Substitutions in a minibinder against a Caudoviricetes helix-turn-helix protein

Target, a helix-turn-helix DNA binding domain protein from unclassified Caudoviricetes: MPAGSVEDKADWEDRNWNVLVAENAELKAENRRLREQLDDPIYSIFEVAKVLEDGGYHNPHENTWDTIEFWALLHPDWWDSSLMNEEGRRHARLTRNGIMFTELGIEAAKAQYLDE

Starting binder, 67 residues: SSSKTIIEKFIKLLELREMIEKRLKELKEEKEENGGDDDADELIAILENLLSRLQRIIQRLYKKLFN

The two are predicted to dock like this:
């Protein structure tokens, strides 16, 4: 069994974080299901990352969910002095669990990162 | 180049952090002066979470730029 290395520590930290966020995502998925009866669904950065990866997106230097969060926080059209503006709110929502995305937000992410 | 792009991203994230910090200060001062409500408390919680995530991202970019 290989002993600890820099890669082993980084992998352990990523897996622990991913486990916690995956558990949180399960609760959000139930909340999203209930909201589909009332409102439009919203999706986590991990759900959007899966959509991109299923579409063929891969960057070996950065986790896809970090890329999505980064892109959203840096989006030139979604933010102004009032924080998230009306255009941003068409694509995303700020929640207690971080930024989440509407279906329009997913389509924008696909347009940005899949074959253009 | 990619380092120019990383520097531009870093600067924009610092600007967003400043905006969030300013909005949090305003919300907390309003809460102290007028009492809070559930909507204001929710927004404070949302912005505090966003600030925490943003700070981690900024720290990672800083390491890439200067280490």
């Amino acid at each position: 069994m290989p002993a600890g290395s820099v890669e082993d520590k980084a992998d352990w930290e990523d897996r622990n974080w991913n486990v916690l966020v995956a558990e949180n995502a399960e609760l959000k998925a139930e909340n999203r299901r209930l909201r589909e009866q009332l409102d439009d669904p919203i999706y986590s950065i991990f759900e959007v990352a899966k959509v991109l990866e299923d579409g063929g997106y891969h960057n070996p230097h950065e986790n896809t969910w970090d890329t999505i969060e980064f892109w959203a926080l840096l989006h030139p059209d979604w933010w102004d002095s009032s924080l998230m503006n009306e255009e941003g709110r068409r694509h995303a929502r700020l929640t207690r669990n971080g930024i989440m995305f509407t279906e329009l937000g997913i389509e924008a992410a696909k347009a940005q990162y899949l074959d253009e | 180049s990619s380092s120019k792009t990383i520097i531009e991203k870093f600067i924009k994230l610092l600007e967003l952090r400043e905006m969030i910090e300013k909005r949090l200060k305003e919300l907390k001062e309003e809460k102290e002066e007028n009492g809070g409500d559930d909507d204001a408390d929710e927004l404070i919680a949302i912005l505090e979470n966003l600030l925490s995530r943003l700070q981690r991202i900024i720290q990672r970019l800083y390491k890439k730029l200067f280490n």

The target site comprised a helix bearing acidic Asp66 and Glu69 and nonpolar Phe70, Leu73 and Leu74, the strand residue Leu94, and loop residues including Glu62, Trp79, Leu83 and Arg96. Binder helix 1 lay against Phe70, Leu73, Leu74 and the Trp79–Leu83 loop; helix 2 ran from Arg96 to the acidic residues. All structures and outcomes came from computational prediction, not from an assay. Each design was made from, and compared with, the incumbent, the best binder up to that point.

1. When introduced into the starting binder, p.Leu47Ile + p.Arg53Val was predicted to impair binding. Ile47 kept the contact with target Leu83, but the short, uncharged Val53 only grazed target Glu69, with which arginine had formed a salt bridge. That loss was a plausible cause, although neither substitution was tested alone. The starting binder remained the incumbent.

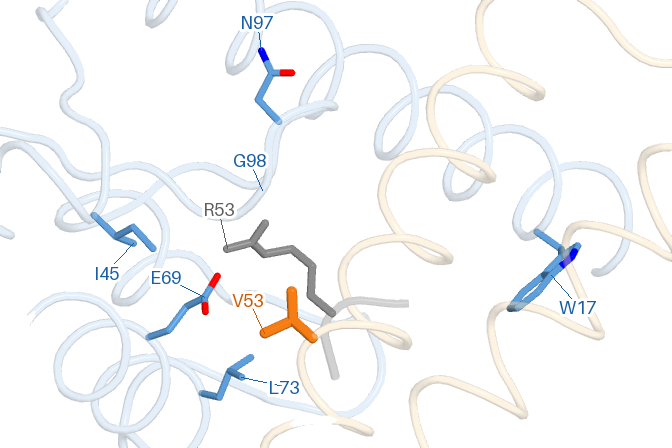
p.Arg53Val with target Glu69, Leu73, Asn97 and Gly98 among the residues drawn (old side chain gray, new orange, target blue). The close-ups each come from a single predicted structure, whose polar contacts are dashed; a bond that most other predictions lack is treated as absent in the text.

2. Following p.Glu42Asp + p.Arg56Tyr, predicted binding was enhanced. Asp42 preserved the salt bridge to target Arg96, and Tyr56 brushed target Asp66, whereas Arg56 had lacked a steady partner. Binder Arg53 and Arg60 gained salt bridges to target Asp66 and Glu62, respectively. This fuller charge pairing may have helped, but neither substitution could be credited individually. Both were carried forward.

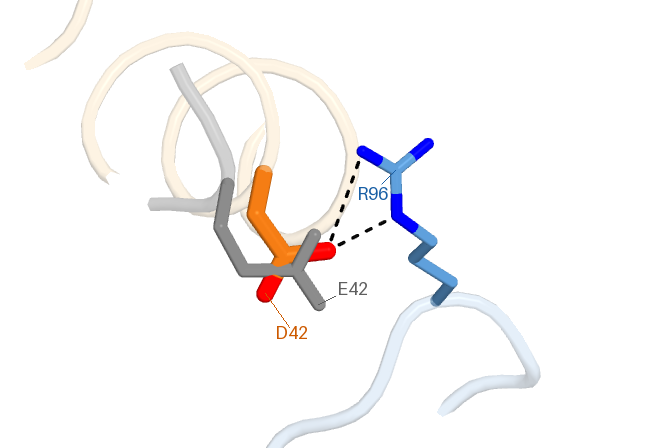
p.Glu42Asp beside target Arg96.

3. Swapping in p.Lys9Asp gave a stronger predicted binder. Both side chains, on helix 1, lay against target Phe70 and Leu74, so the contacts did not explain the gain. Removing a long, positively charged side chain from this nonpolar edge may have mattered. Asp9 joined the incumbent.

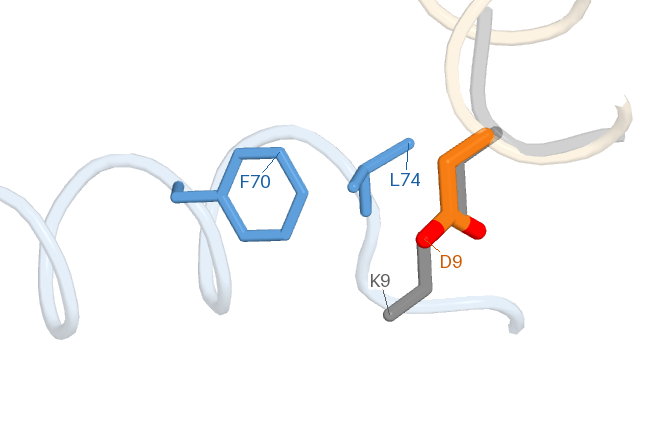
p.Lys9Asp beside target Phe70 and Leu74.

4. When introduced, p.Leu47Tyr + p.Arg60Tyr had no clear effect on predicted binding. Tyr47 still met target Leu83. Tyr60 exchanged the salt bridge with target Asp66 for a hydrogen bond to Glu62 and contact with Phe70, while binder Asp9 and Leu61 lost Phe70. Gains and losses may have cancelled, and the incumbent stood.

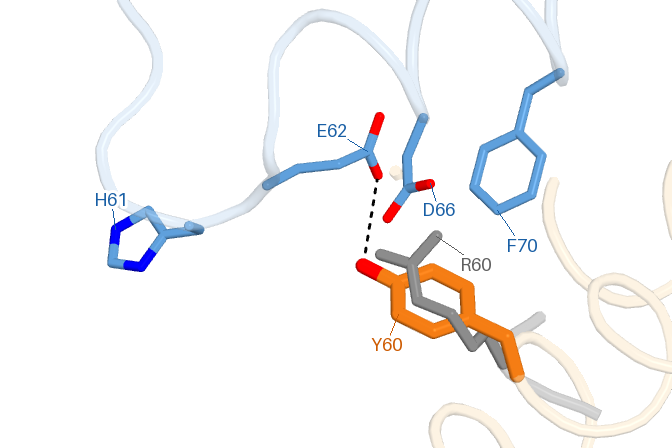
p.Arg60Tyr with target His61, Glu62, Asp66 and Phe70.

5. Following p.Leu16Tyr, computed binding was reduced. Leucine had rested on target Leu73 and Trp79; tyrosine kept Trp79 but traded Leu73 for Leu83, with which binder Arg23 and Leu47 lost contact. The larger, polar-tipped ring probably fitted this nonpolar patch poorly. Leu16 was kept.

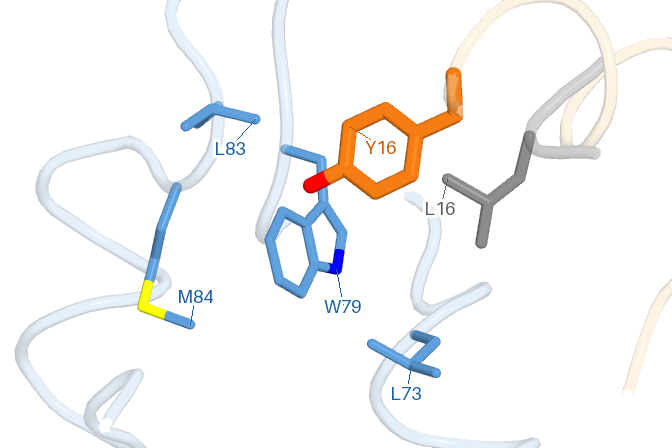
p.Leu16Tyr with target Leu73, Trp79, Leu83 and Met84.

6. Swapping in p.Asp9Thr left a weaker predicted binder. Threonine retained target Leu74 but not Phe70. Binder Lys12 and Leu16 also lost target Leu74 and Leu73, respectively, suggesting that the β-branched residue, a modest helix former, seated helix 1 less well. Asp9 stayed.

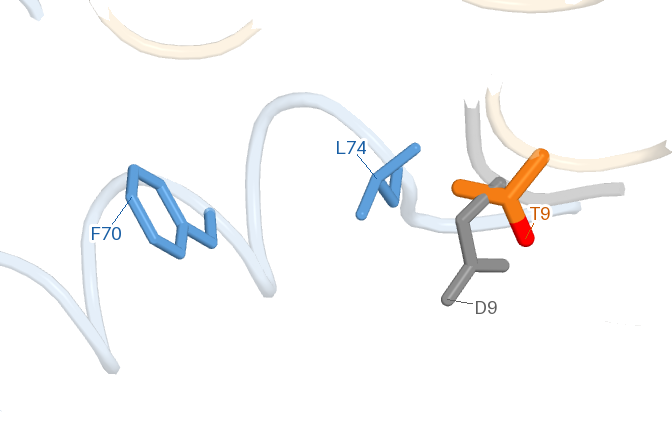
p.Asp9Thr beside target Phe70 and Leu74.

7. When introduced into helix 1, p.Arg23Ile was predicted to weaken binding. Isoleucine still touched target Leu83 but could not reproduce arginine's hydrogen bond to the backbone of target Ser81, and binder Leu47 lost Leu83. A long hydrogen-bond donor appeared to suit this loop better, and Arg23 was retained.

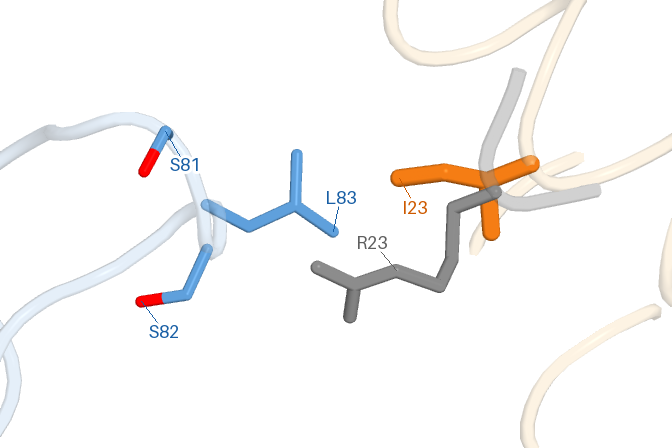
p.Arg23Ile with target Ser81, Ser82 and Leu83.

8. Following p.Asp9His, modelled binding was essentially unaltered. Like aspartate, histidine touched both target Phe70 and Leu74. Negative charge therefore seemed dispensable here; the two favored residues shared both contacts without carrying lysine's full positive charge. The incumbent kept Asp9.

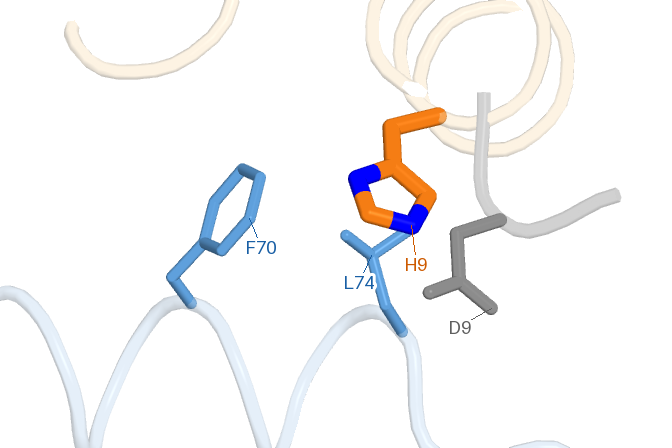
p.Asp9His beside target Phe70 and Leu74.

9. Swapping in p.Ile57His produced a far stronger predicted binder. Isoleucine, on helix 2, had touched target Glu69 and Phe70. Histidine kept both, extended to Asp66 and Leu73, and hydrogen-bonded to Glu69. Binder Tyr56 also gained a hydrogen bond to target Asp66, and Leu50 reached target Trp79. A flat ring with polar nitrogens probably suited this boundary between acidic and nonpolar surfaces. His57 was carried forward.

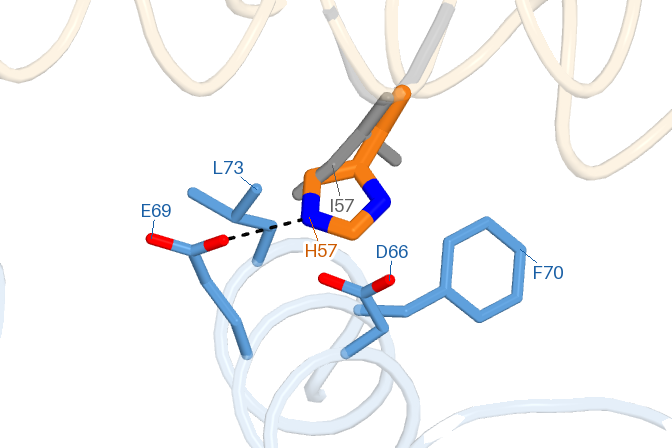
p.Ile57His with target Asp66, Glu69, Phe70 and Leu73.

10. When introduced, p.Leu47Phe made little difference to predicted binding. The ring took over leucine's contact with target Leu83 without finding another partner, while binder Met19 lost target Asp80 and Leu50 lost Trp79. Extra bulk apparently offered nothing, and Leu47 remained.

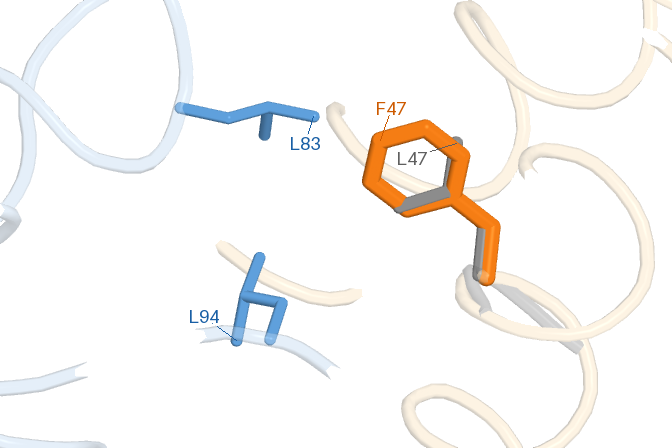
p.Leu47Phe with target Leu83 and Leu94.

11. Following p.Ile46Ala + p.Asn49Thr, computed binding was about the same. Ala46 still met target Leu94 and Thr95 but no longer Arg96. Thr49 leaned on Arg96 and hydrogen-bonded to its backbone, replacing asparagine's bond to the backbone of target Gly98. This loop seemed to accept smaller side chains. Neither substitution was adopted.

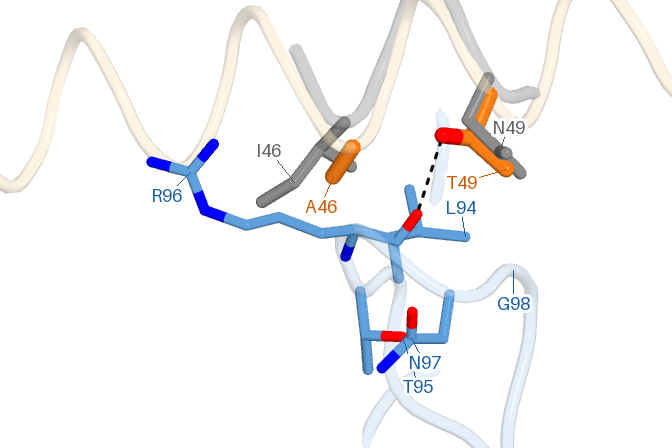
p.Ile46Ala + p.Asn49Thr with target residues Leu94 to Gly98.

12. Swapping in p.Met19Asp + p.Glu32Ala left an equally good predicted binder. Methionine had lain against target Asp80 and Leu83, whereas the shorter aspartate touched Ser81. Position 32 had no steady partner in either form. The methionine contacts thus appeared to contribute little, and the incumbent was unchanged.

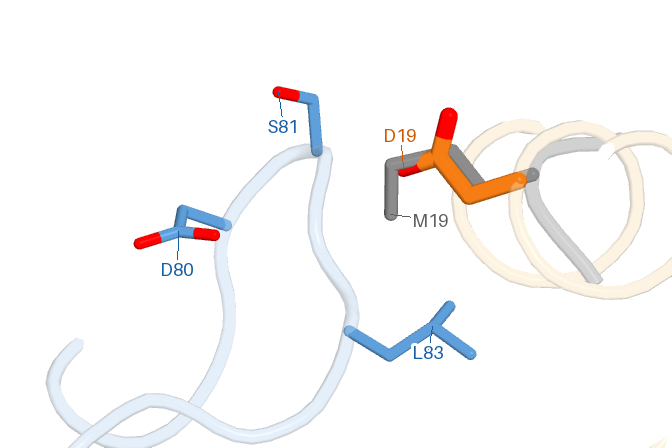
p.Met19Asp with target Asp80, Ser81 and Leu83.

13. When introduced alone, p.Asn49Thr had no appreciable effect on modelled binding. The backbone hydrogen bond again moved from target Gly98 to Arg96, apparently an even exchange. Comparison with design 11 implied that alanine at binder position 46 had also cost little. Asn49 was kept.

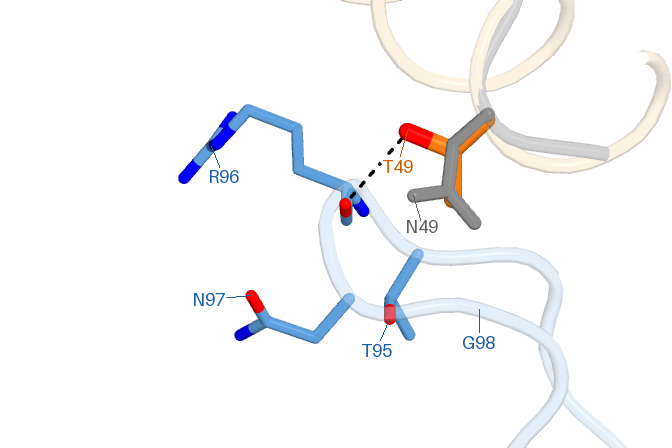
p.Asn49Thr with target residues Thr95 to Gly98.

14. Following p.Arg60Lys, predicted binding was largely unaltered. Lysine maintained the salt bridges to target Glu62 and Asp66 but not arginine's close packing against them, suggesting that either cation could serve these acidic residues. Arg60 stayed.

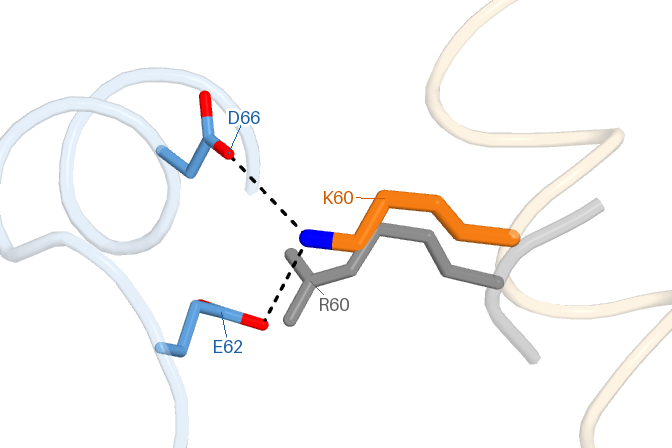
p.Arg60Lys with target Glu62 and Asp66.

15. Swapping in p.Leu61Glu gave a comparable predicted binder. Glutamate, late in helix 2, still rested on target Phe70, presumably through its methylene groups, although binder Leu13 lost that ring. The position evidently tolerated charge, but Leu61 was retained.

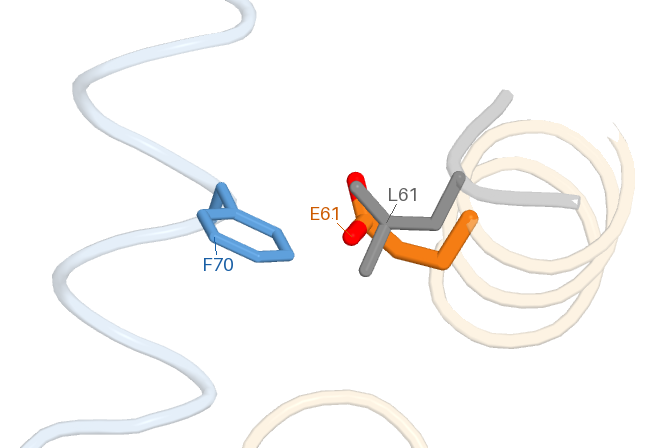
p.Leu61Glu beside target Phe70.

16. When introduced early in helix 1, p.Ile6Met left computed binding much as it was. Neither side chain made steady contact with the target, consistent with a position outside the interface. The incumbent stood.

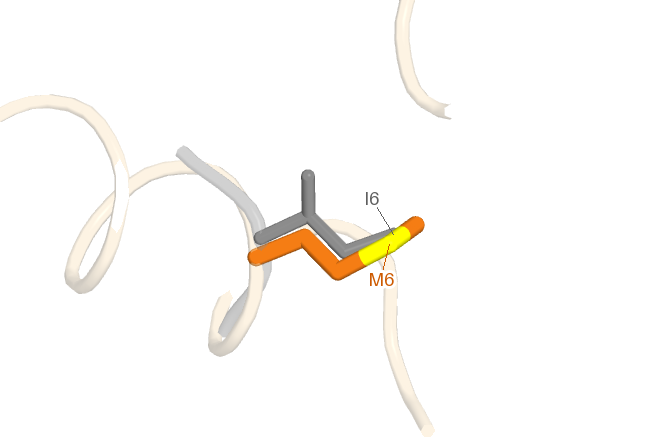
p.Ile6Met, with no target residue close enough to be drawn.

17. Following p.Ile20Val + p.Leu47Tyr, modelled binding was about unchanged. Val20 settled against target Leu83, which isoleucine had only skimmed, and Tyr47 preserved leucine's contact there. Binder Leu54 gained target Leu73, while Arg53 lost its bridge to target Asp66. The surface around Leu83 again seemed permissive. Neither substitution was kept.

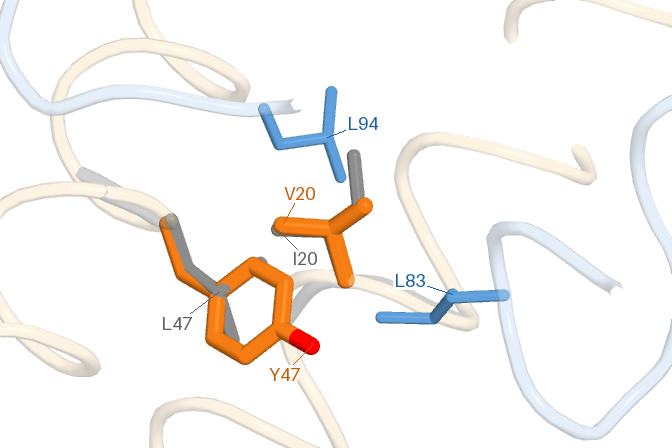
p.Ile20Val + p.Leu47Tyr with target Leu83 and Leu94.

18. Swapping in p.Tyr56Phe + p.Arg60Lys left a binder of similar predicted strength. Lacking the hydroxyl, Phe56 lay against target Asp66 without hydrogen bonding, and Lys60 bridged only to target Glu62. These individual bonds to Asp66 therefore appeared expendable. The incumbent was retained.

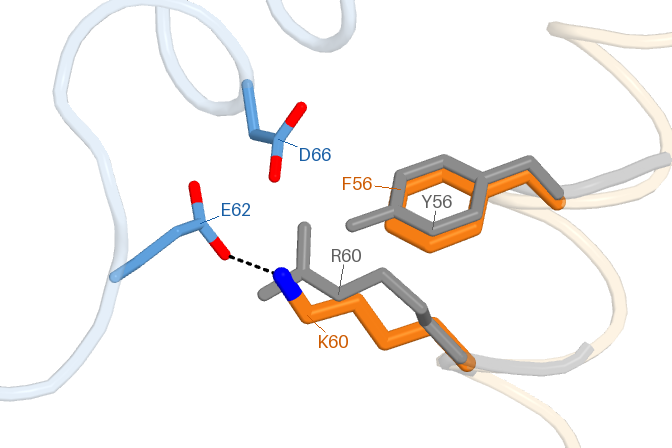
p.Tyr56Phe + p.Arg60Lys with target Glu62 and Asp66.

19. When introduced, p.Asp42Ser + p.His57Val was predicted to impair binding. Ser42 replaced the salt bridge to target Arg96 with a hydrogen bond. Val57 still touched target Glu69, Phe70 and Leu73 but lost Asp66 and the hydrogen bond to Glu69; binder Arg53 also lost its bridge to Asp66. Design 9 pointed to histidine's removal as a likely cause, though the two effects were not separated. Neither substitution was adopted.

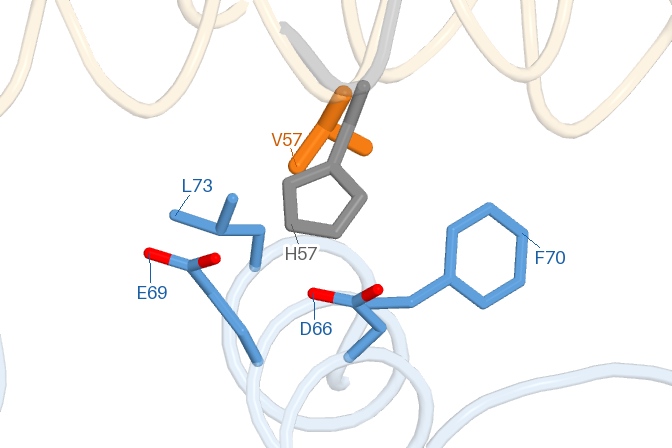
p.His57Val with target Asp66, Glu69, Phe70 and Leu73.

The best binder overall was design 9, carrying p.Lys9Asp + p.Glu42Asp + p.Arg56Tyr + p.Ile57His. Its interface was modelled with confidence, and its predicted binding far exceeded that of the starting binder.

Final binder: SSSKTIIEDFIKLLELREMIEKRLKELKEEKEENGGDDDADDLIAILENLLSRLQYHIQRLYKKLFN

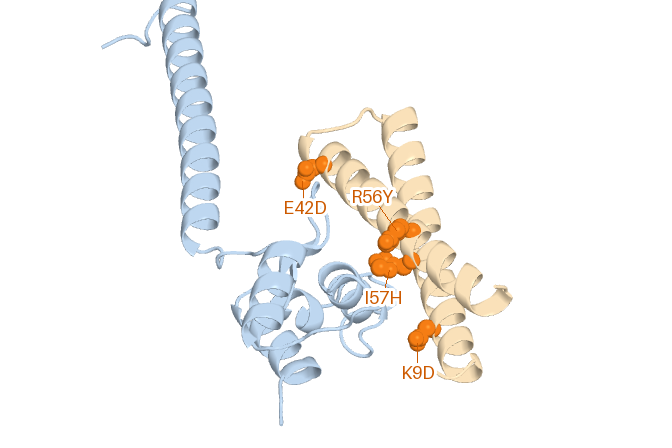
The final complex, with the target pale blue, the binder pale orange and side chains differing from the start as orange spheres.

The predictions favored, above all, histidine at binder position 57, hydrogen-bonding to target Glu69 while lying against Phe70 and Leu73. Around it, the favored binder paired Arg53 and a cation at 60 with the target's acidic Glu62, Asp66 and Glu69, set an aromatic ring at 56 against Asp66, and offered Asp42 to target Arg96, although the separate contributions of positions 42, 53 and 56 were unresolved. On helix 1, the predictions favored aspartate or histidine at 9 beside target Phe70 and Leu74, leucine at 16 against Leu73 and Trp79, and arginine at 23 along the Ser81–Leu83 loop. Binder Leu13 and Leu50 supplied further nonpolar contact but were not varied.

Binder positions 6, 19, 20, 32, 46, 47, 49 and 61 accepted changes without predicted gain. The predictions disfavored lysine or threonine at 9, tyrosine at 16, isoleucine at 23 or 57, and the paired substitutions that removed the salt bridge at 53, or both His57 and the charge at 42.